# A Nanobody on the Histidine Face of a CHRD Domain

Histidine sets the character of this site: several of these side chains line neighboring strands, able to stack against a ring or share a hydrogen bond. Around them lie greasy residues, a loop rich in glycine and proline, and an exposed arginine. The target is a CHRD domain-containing protein from Betaproteobacteria, and the binder is a nanobody, numbered here sequentially along its chain.

Target sequence: MKTTAVLSAALLALAGCATVQDKMPDWMPGSGAIKVSLTGAEEVPPVNTQASGSGSFRVGSDGTISGSVTTKGVQGTMAHIHQGAKGANGPVIVPLAQSGDTYSVPAGRKLTEAQMQALKAGNLYVNVHSDRYKGGEVRAQLTP

Starting nanobody: EVQLVESGGGLVQAGGSLRLSCVASGIISSDALLAWYRQPPGNERDWVATILGGFTEYADSVKGRFTVSRDNAKNTLYLQMNSLEPEDTATYYCWDQDRRIWGQGTLVTVSS

Here is the predicted structure of the unmutated complex.
């Protein structure tokens, strides 16, 4: 008898099923998951802060972007994805919507082809701004 | 179809000021991501300034000298340029990120 199909199903079902995670590797096909760890040291100029952030983003082949970051110790006022190389500042390209300490990409946002190429080159970054550090308090490059 | 039209460029002496305008032919959302870029002769188009809601940001080379603003009632984006230097000579373009459209550009020439 074949296993558990369910596997899938449960999957299927799954909807439901809280289930069959056992077959899905962490890596997901199309692994667009880009993990970030935001620190003050990555800001330009560097910020001496105990604050931090973490999160992840996904970018589809059509440029659709989703994801979020959550911060600790930032009195955040806004957050954005910018185009800029490590060590440089650059223009905002995606505003993030704030809910408490979490900053999420609004539905329907897409990167241009040039911005997708910047992503592949490591030339996009996310940061969180505060009243104390209006240019940004914590930052991370998006490295796919 | 929305179009962006820049104006206000011209010839100015170093140390002078100019105000550029970018008028949209249709309504631009108050939360649209709008920007100014410039293309110096023989060079690539460089970012100058961005405005998004109440947030503004500037390239390091223009910080303190240039101010971006908008008048939503007039569908107009502005760039106030003070303390102009010969290195500011370029064609200036406005950009709407959401619509992915450029204006036609306006030439600014700064003489020494």
């Amino acid at each position: 008898m074949k296993t558990t199909a369910v596997l899938s199903a449960a999957l299927l079902a799954l909807a439901g099923c809280a289930t069959v995670q056992d077959k899905m590797p962490d890596w997901m096909p199309g692994s667009g998951a880009i993990k970030v760890s935001l620190t003050g040291a990555e800001e330009v100029p560097p910020v001496n802060t105990q604050a931090s952030g973490s999160g992840s983003f996904r970018v589809g082949s059509d440029g659709t972007i989703s994801g979020s970051v959550t911060t600790k110790g930032v009195q955040g006022t806004m957050a954005h994805i910018h185009q800029g190389a490590k060590g440089a500042n650059g223009p905002v390209i995606v505003p993030l919507a704030q809910s408490g300490d979490t900053y999420s990409v609004p539905a329907g946002r897409k990167l241009t082809e040039a911005q997708m190429q910047a992503l592949k080159a490591g030339n996009l970054y996310v940061n969180v701004h505060s009243d104390r550090y209006k240019g940004g308090e914590v930052r991370a490059q998006l490295t796919p | 179809e929305v179009q962006l039209v820049e104006s206000g460029g011209g010839l100015v002496q170093a140390g002078g000021s100019l105000r550029l305008s970018c008028v949209a032919s249709g309504i631009i959302s108050s939360d649209a991501l709008l920007a100014w870029y410039r293309q110096p002769p023989g060079n690539e188009r460089d970012w100058v300034a961005t405005i998004l809601g109440g947030f503004t940001e500037y390239a390091d080379s223009v910080k303190g000298r240039f101010t971006v603003s908008r008048d939503n009632a007039k569908n107009t984006l502005y760039l106030q340029m003070n303390s102009l230097e010969p290195e500011d000579t370029a064609t200036y373009y406005c950009w709407d990120q959401d619509r992915r459209i450029w204006g036609q550009g306006t030439l600014v020439t700064v003489s020494s």

The histidines are His80, His82 and His129. In the starting complex, the binder's Phe55 covers His80 and His129 along with Met78 and Val92, its Trp47 lies on Gly90 and Pro91, and its Glu57 hydrogen-bonds to His82. All of this is computed, not measured: the structures are models, and each change in binding reflects how favorably a structure prediction model rates the variant's interface.

## CDR1 and CDR3 beside Val92 and Arg109

The first candidate combines L33I in CDR1 with R100K in CDR3. In the reference, here the starting design, Leu33 rests on the target's Val92 and Ile93, and Arg100 lies against Thr112. What the pair does, basically, is boost predicted binding. Ile33 now touches Ile93 and Pro95, Lys100 keeps Thr112, and the binder's Glu57 gains contact with Pro91. A slightly different greasy fit at position 33 may help, but the two mutations are not separated. Both are carried forward.

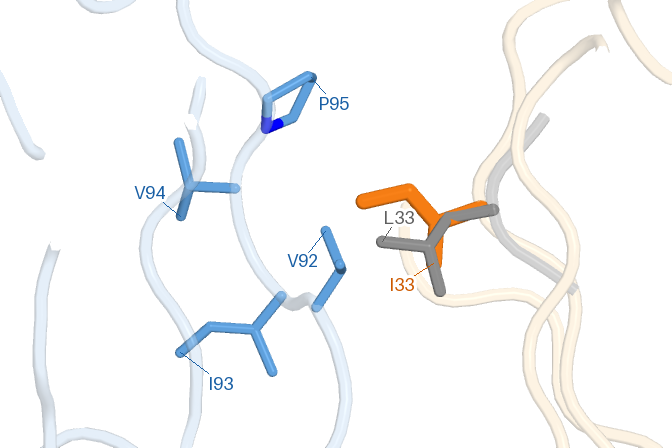
L33I beside target residues Val92, Ile93, Val94 and Pro95, with the old side chain in gray, the new one in orange and the target in blue. In every panel, a dashed line is a polar contact in that particular model; the text goes by what most predictions agree on, which may be fewer bonds.

The next candidate carries D31L in CDR1 and D98S in CDR3. Asp31 has no lasting contact with the target, whereas Asp98 forms a salt bridge with the target's Arg109. Relative to the reference, the pair seems to strongly disfavor complex formation in the model, which no longer settles on a reliable placement. Serine carries no charge to pair with Arg109, a likely contributor, though D31L may share the blame. The reference stays.

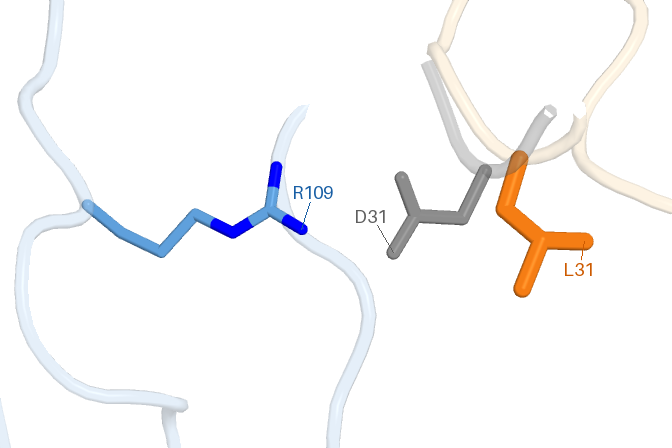
D31L near the target's Arg109, with the variant laid onto the earlier design's pose.

## The histidine face and the edge of CDR3

Here F55K replaces the CDR2 phenylalanine that covers Met78, His80, Val92 and His129. Following F55K, the modelled complex is far less stable, and no dependable arrangement remains from which to read new contacts. A plausible reason is that lysine puts a positive charge where a greasy aromatic ring had been. The reference is unchanged.

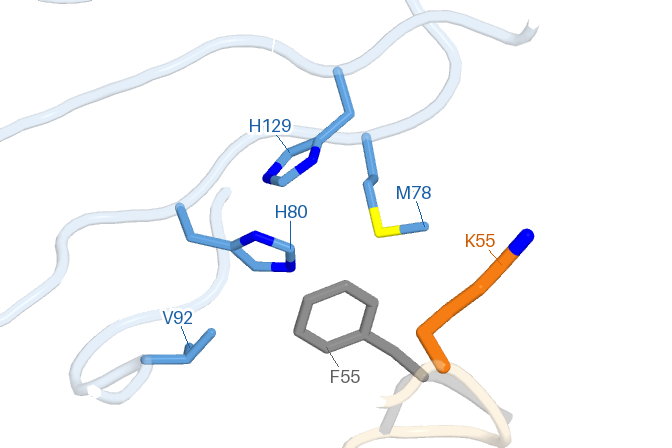
F55K at the site formed by target residues Met78, His80, Val92 and His129.

F55K returns in the next candidate, now joined by Q97R in CDR3. Phe55 has the contacts just described, and Gln97 hydrogen-bonds to the target's Gln115. Once this double variant is adopted, the binder is predicted to hold the target much more loosely, again without a trustworthy pose. F55K alone already has a large predicted cost, so the result says little about arginine at position 97. Neither mutation is kept.

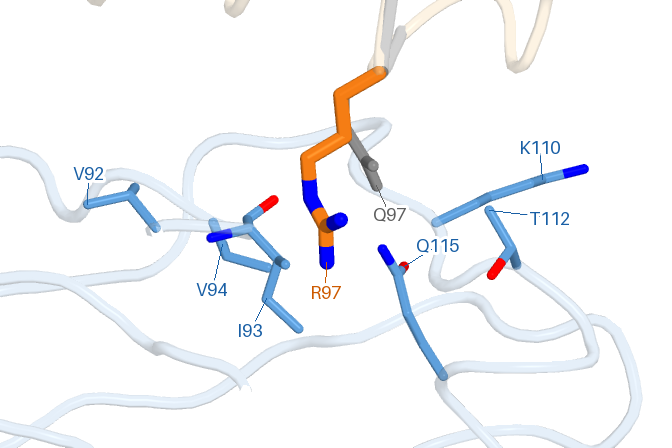
Q97R near target residues Val92, Ile93, Val94, Lys110, Thr112 and Gln115, with the variant laid onto the earlier design's pose.

Another pair joins I33L with Q97N. Ile33 touches Ile93 and Pro95, and Gln97 bonds to Gln115. It seems that these mutations, when placed in the reference, are highly unfavorable to predicted binding. The docked arrangement becomes uncertain, so the new contacts cannot be read. Asparagine is shorter than glutamine and may not reach Gln115, but the share of each mutation is unknown. The reference stands.

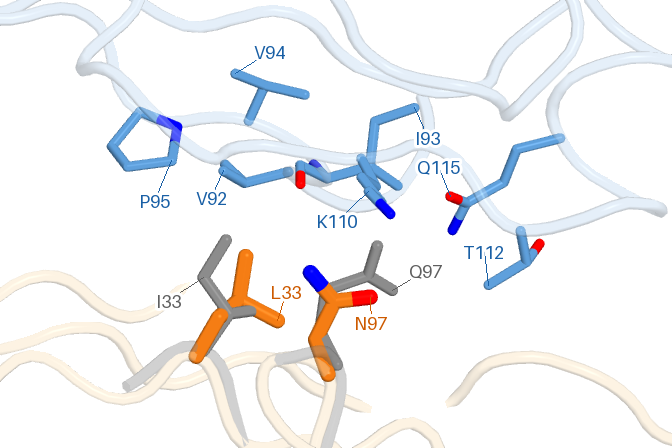
I33L and Q97N near target residues Val92, Ile93, Val94, Pro95, Lys110, Thr112 and Gln115, with the variant laid onto the earlier design's pose.

F55L then tests a greasy side chain without a ring in place of Phe55, which still covers Met78, His80, Val92 and His129. If F55L is introduced into this binder, predicted binding will weaken greatly, and the model loses confidence in how the partners meet. Leucine is smaller and not aromatic, so it may cover the histidines less well. Phe55 remains in the reference.

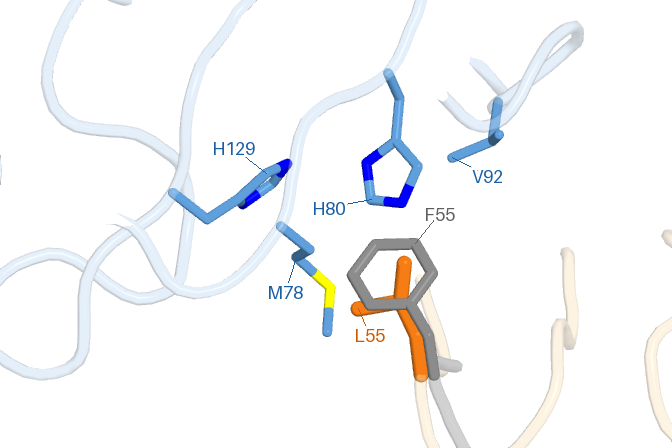
F55L beside target residues Met78, His80, Val92 and His129.

Q97L exchanges the polar CDR3 side chain that bonds to Gln115 for a greasy one. What Q97L does, basically, is boost predicted binding by a large margin. Leu97 settles against Val92, Ile93 and Pro95, a greasy patch that suits it, which may explain much of the gain. The whole pose also shifts: Leu52 reaches Met78, while Phe55 gains Lys134 and Gly135 but gives up His80 and Val92. Glu57 leaves Pro91. Q97L joins the reference.

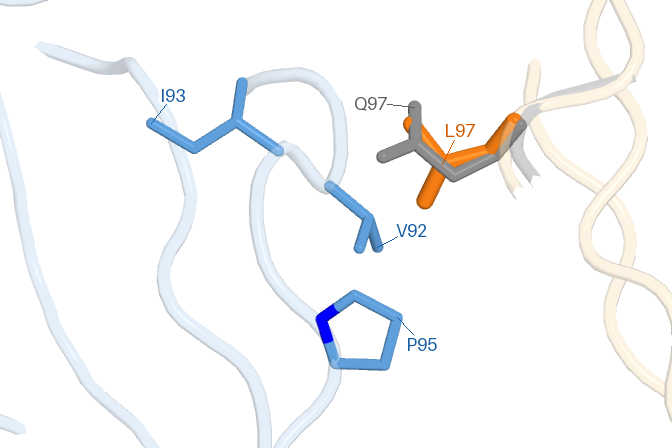
Q97L near target residues Val92, Ile93 and Pro95, with the old binder laid onto the new pose.

## CDR2 and CDR1 over Met78 and Val92

The next candidate brings L52S and F55Q together in CDR2. Leu52 touches Met78, and Phe55 covers Met78, His129, Lys134 and Gly135. Relative to the reference, the pair seems to disfavor complex formation in the model. Ser52 makes only faint contact with Met78 and His80. Gln55 gains hydrogen bonds to Thr77 and His129 and still touches Met78 and Lys134, but Glu57 lets go of Asn89. The added polar bonds probably do not repay the lost greasy cover, though the blame cannot be divided. The reference holds.

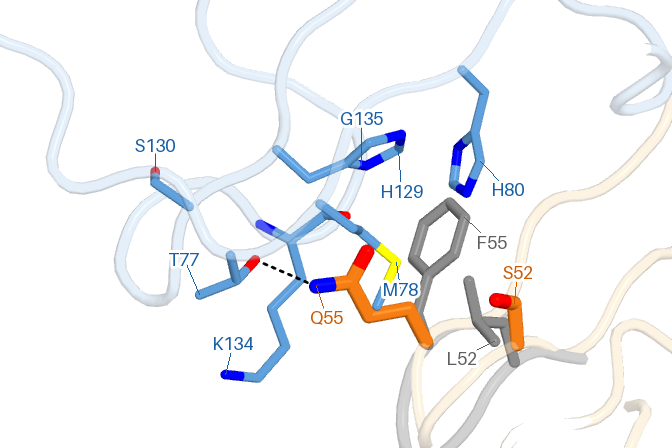
L52S and F55Q near target residues Thr77, Met78, His80, His129, Ser130, Lys134 and Gly135.

I33L now appears on its own. In the shifted pose, Ile33 lies against Val92 and Pro95. Following I33L, the modelled complex is far less stable. Leu33 keeps Val92 but loses Pro95, and Glu57 no longer hydrogen-bonds to Asn89. Leucine and isoleucine are equally greasy but branch at different points, so shape may be what matters. Ile33 stays.

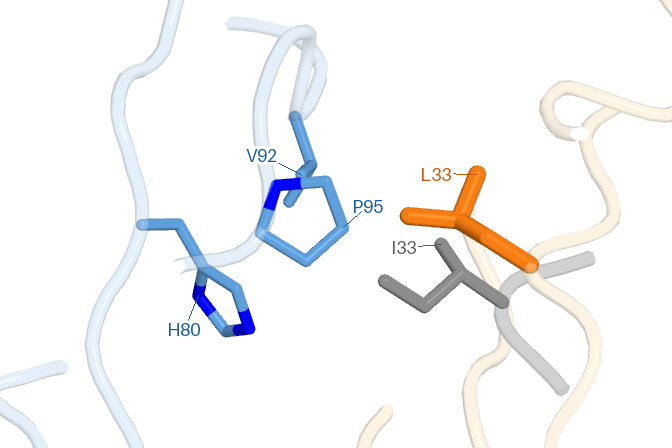
I33L near target residues His80, Val92 and Pro95.

L52H puts an imidazole ring where Leu52 touches Met78. Once L52H is adopted, the binder is predicted to hold the target more tightly. His52 keeps Met78 and adds a hydrogen bond to His80, a pairing leucine cannot make and a likely source of the gain. Nearby, Thr50 now meets Val92, and Phe55 reaches His80 and His82 while leaving Lys134. L52H enters the reference.

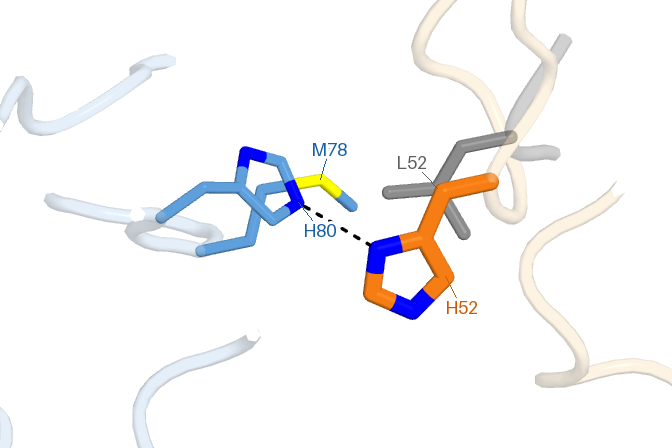
L52H beside target residues Met78 and His80.

## The Asn89 to Val92 loop and Arg109

T50E in CDR2 is paired with D98N in CDR3. Thr50 touches Val92, and Asp98 holds its salt bridge to Arg109. It seems that the pair, when placed in the reference, is highly unfavorable to predicted binding. Glu50 actually gains contacts, touching Pro91 and Val92 and bonding to the backbone of Val92, but Asn98 has no lasting partner. Loss of the charge pair is a reasonable suspect, although T50E is not cleared. Both are set aside.

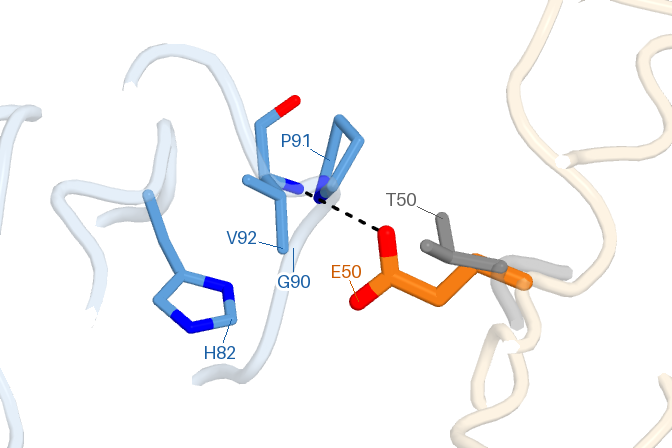
T50E near target residues His82, Gly90, Pro91 and Val92.

Next come I33V and E57V. Ile33 touches Val92 and Pro95, and Glu57 hydrogen-bonds to Asn89. If the pair is introduced into the binder, predicted binding will stay about the same. Val33 keeps both of its partners, perhaps because valine is also greasy and branches close to the backbone, as isoleucine does. Val57 merely grazes Asn89 and Gly90, so that hydrogen bond may matter little, unless one change offsets the other. The reference is retained.

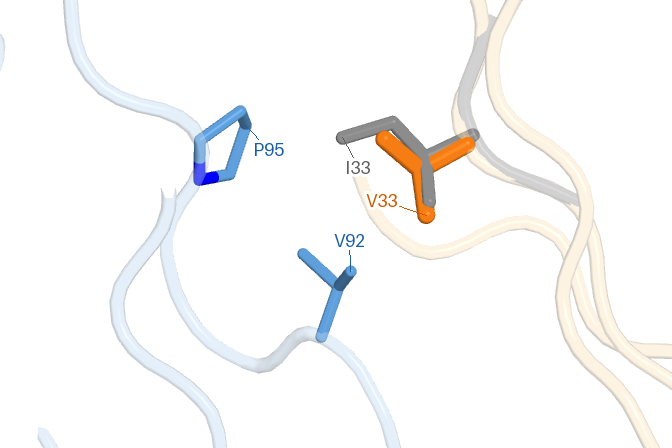
I33V near target residues Val92 and Pro95.

I33L is tried again, this time with His52 present and Ile33 on Val92 and Pro95. What I33L does, basically, is reduce predicted binding. Leu33 touches the same two residues, and only Thr50's contact with Val92 disappears. The contact list does not account for the loss; a subtler difference in shape is possible. Isoleucine is kept.

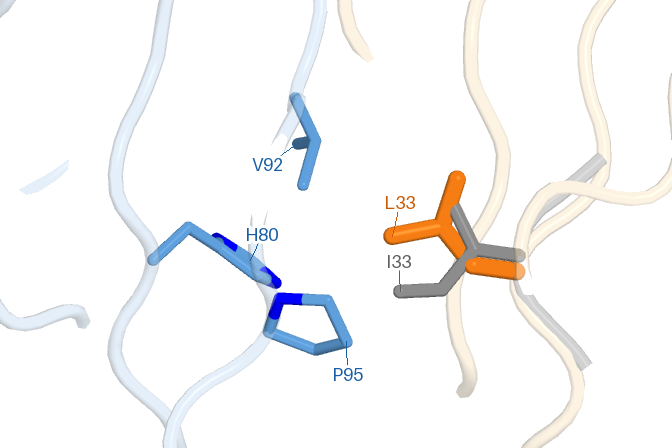
I33L near target residues His80, Val92 and Pro95, in the binder that carries His52.

D98E lengthens the acidic side chain that pairs with Arg109. Relative to the reference, D98E seems to leave complex formation unaffected in the model. Glu98 preserves the salt bridge, which fits the idea that the negative charge counts for more than its exact reach. Thr50 again loses Val92, here at no visible cost. The reference keeps Asp98.

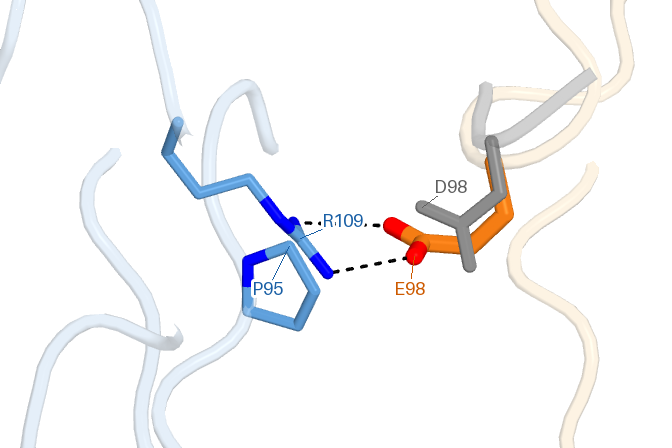
D98E near target residues Pro95 and Arg109.

## Phe55 with His52 in place

I33L now accompanies F55E. Ile33 touches Val92 and Pro95, while Phe55 spans Met78, His80, His82, His129 and Gly135. Following the double change, the modelled complex is far less stable. Leu33 retains only Val92, Glu55 retains Met78 and picks up Lys134, and Thr50 and Glu57 lose their contacts with Val92 and Asn89. A charged side chain is a poor substitute for a ring on a greasy surface, but I33L is costly by itself, so the blame is shared. Neither is adopted.

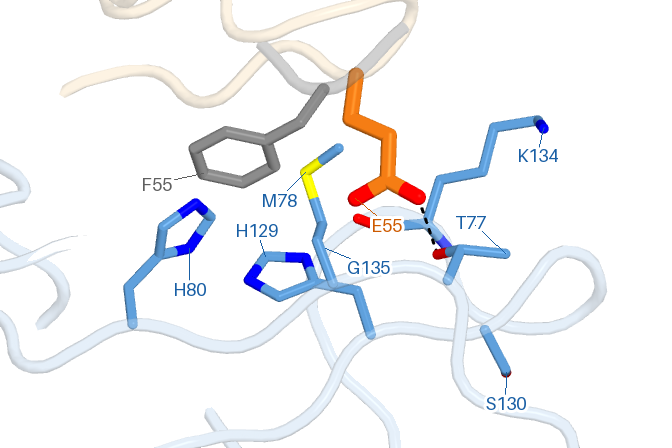
F55E near target residues Thr77, Met78, His80, His129, Ser130, Lys134 and Gly135.

F55L also returns, with Phe55 making the same broad set of contacts. Once F55L is adopted, the binder is predicted to hold the target about as before. Leu55 keeps only Met78 and His129, and Thr50 and Glu57 again lose Val92 and Asn89. The contacts alone would suggest a penalty. Perhaps Leu97 and His52, absent when F55L first appeared, now make the complex less dependent on the ring. Phe55 remains.

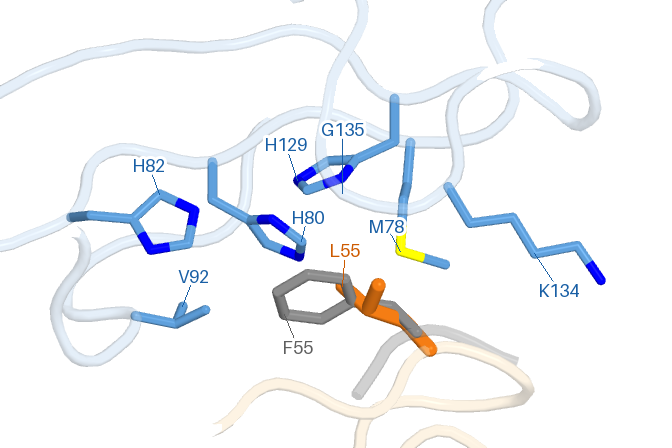
F55L near target residues Met78, His80, His82, Val92, His129, Lys134 and Gly135.

The best design overall is therefore the reference that carries L33I, R100K, Q97L and L52H, with a large predicted gain over the starting nanobody.

Final nanobody: EVQLVESGGGLVQAGGSLRLSCVASGIISSDAILAWYRQPPGNERDWVATIHGGFTEYADSVKGRFTVSRDNAKNTLYLQMNSLEPEDTATYYCWDLDRKIWGQGTLVTVSS

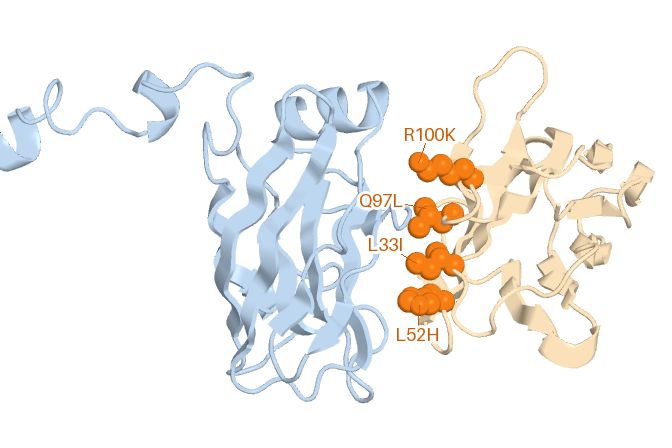
The whole final complex, with the target in pale blue, the binder in pale orange and the side chains that differ from the start shown as orange spheres.

## What this target wants from a binder

The predictions favor a greasy core set against Val92, Ile93 and Pro95. At position 97, leucine serves this patch far better than glutamine; arginine and asparagine appear only in losing pairs, so their own effects are unknown. At position 33, isoleucine is preferred to leucine, which loses both times it is tested alone. Valine looks acceptable, though it was seen only beside E57V.

Over Met78 and the histidines, position 52 favors histidine, which combines greasy contact with a hydrogen bond to His80. Position 55 is best kept as phenylalanine. Lysine there is costly, and glutamate and glutamine fare badly in pairs. Leucine depends on context: very costly in the earlier binder, neutral once Leu97 and His52 are present.

Facing Arg109, position 98 favors an acidic side chain, aspartate or glutamate. Both pairs that remove its charge lose heavily, though neither isolates the effect. Glu57's bond to Asn89 appears dispensable, with the same caution about paired changes. Trp47, on Gly90 and Pro91, is never varied, so its importance remains untested.

The main things to avoid are a positive charge over the histidine face, the loss of the acidic partner for Arg109, and the assumption that side chains of equal greasiness are interchangeable.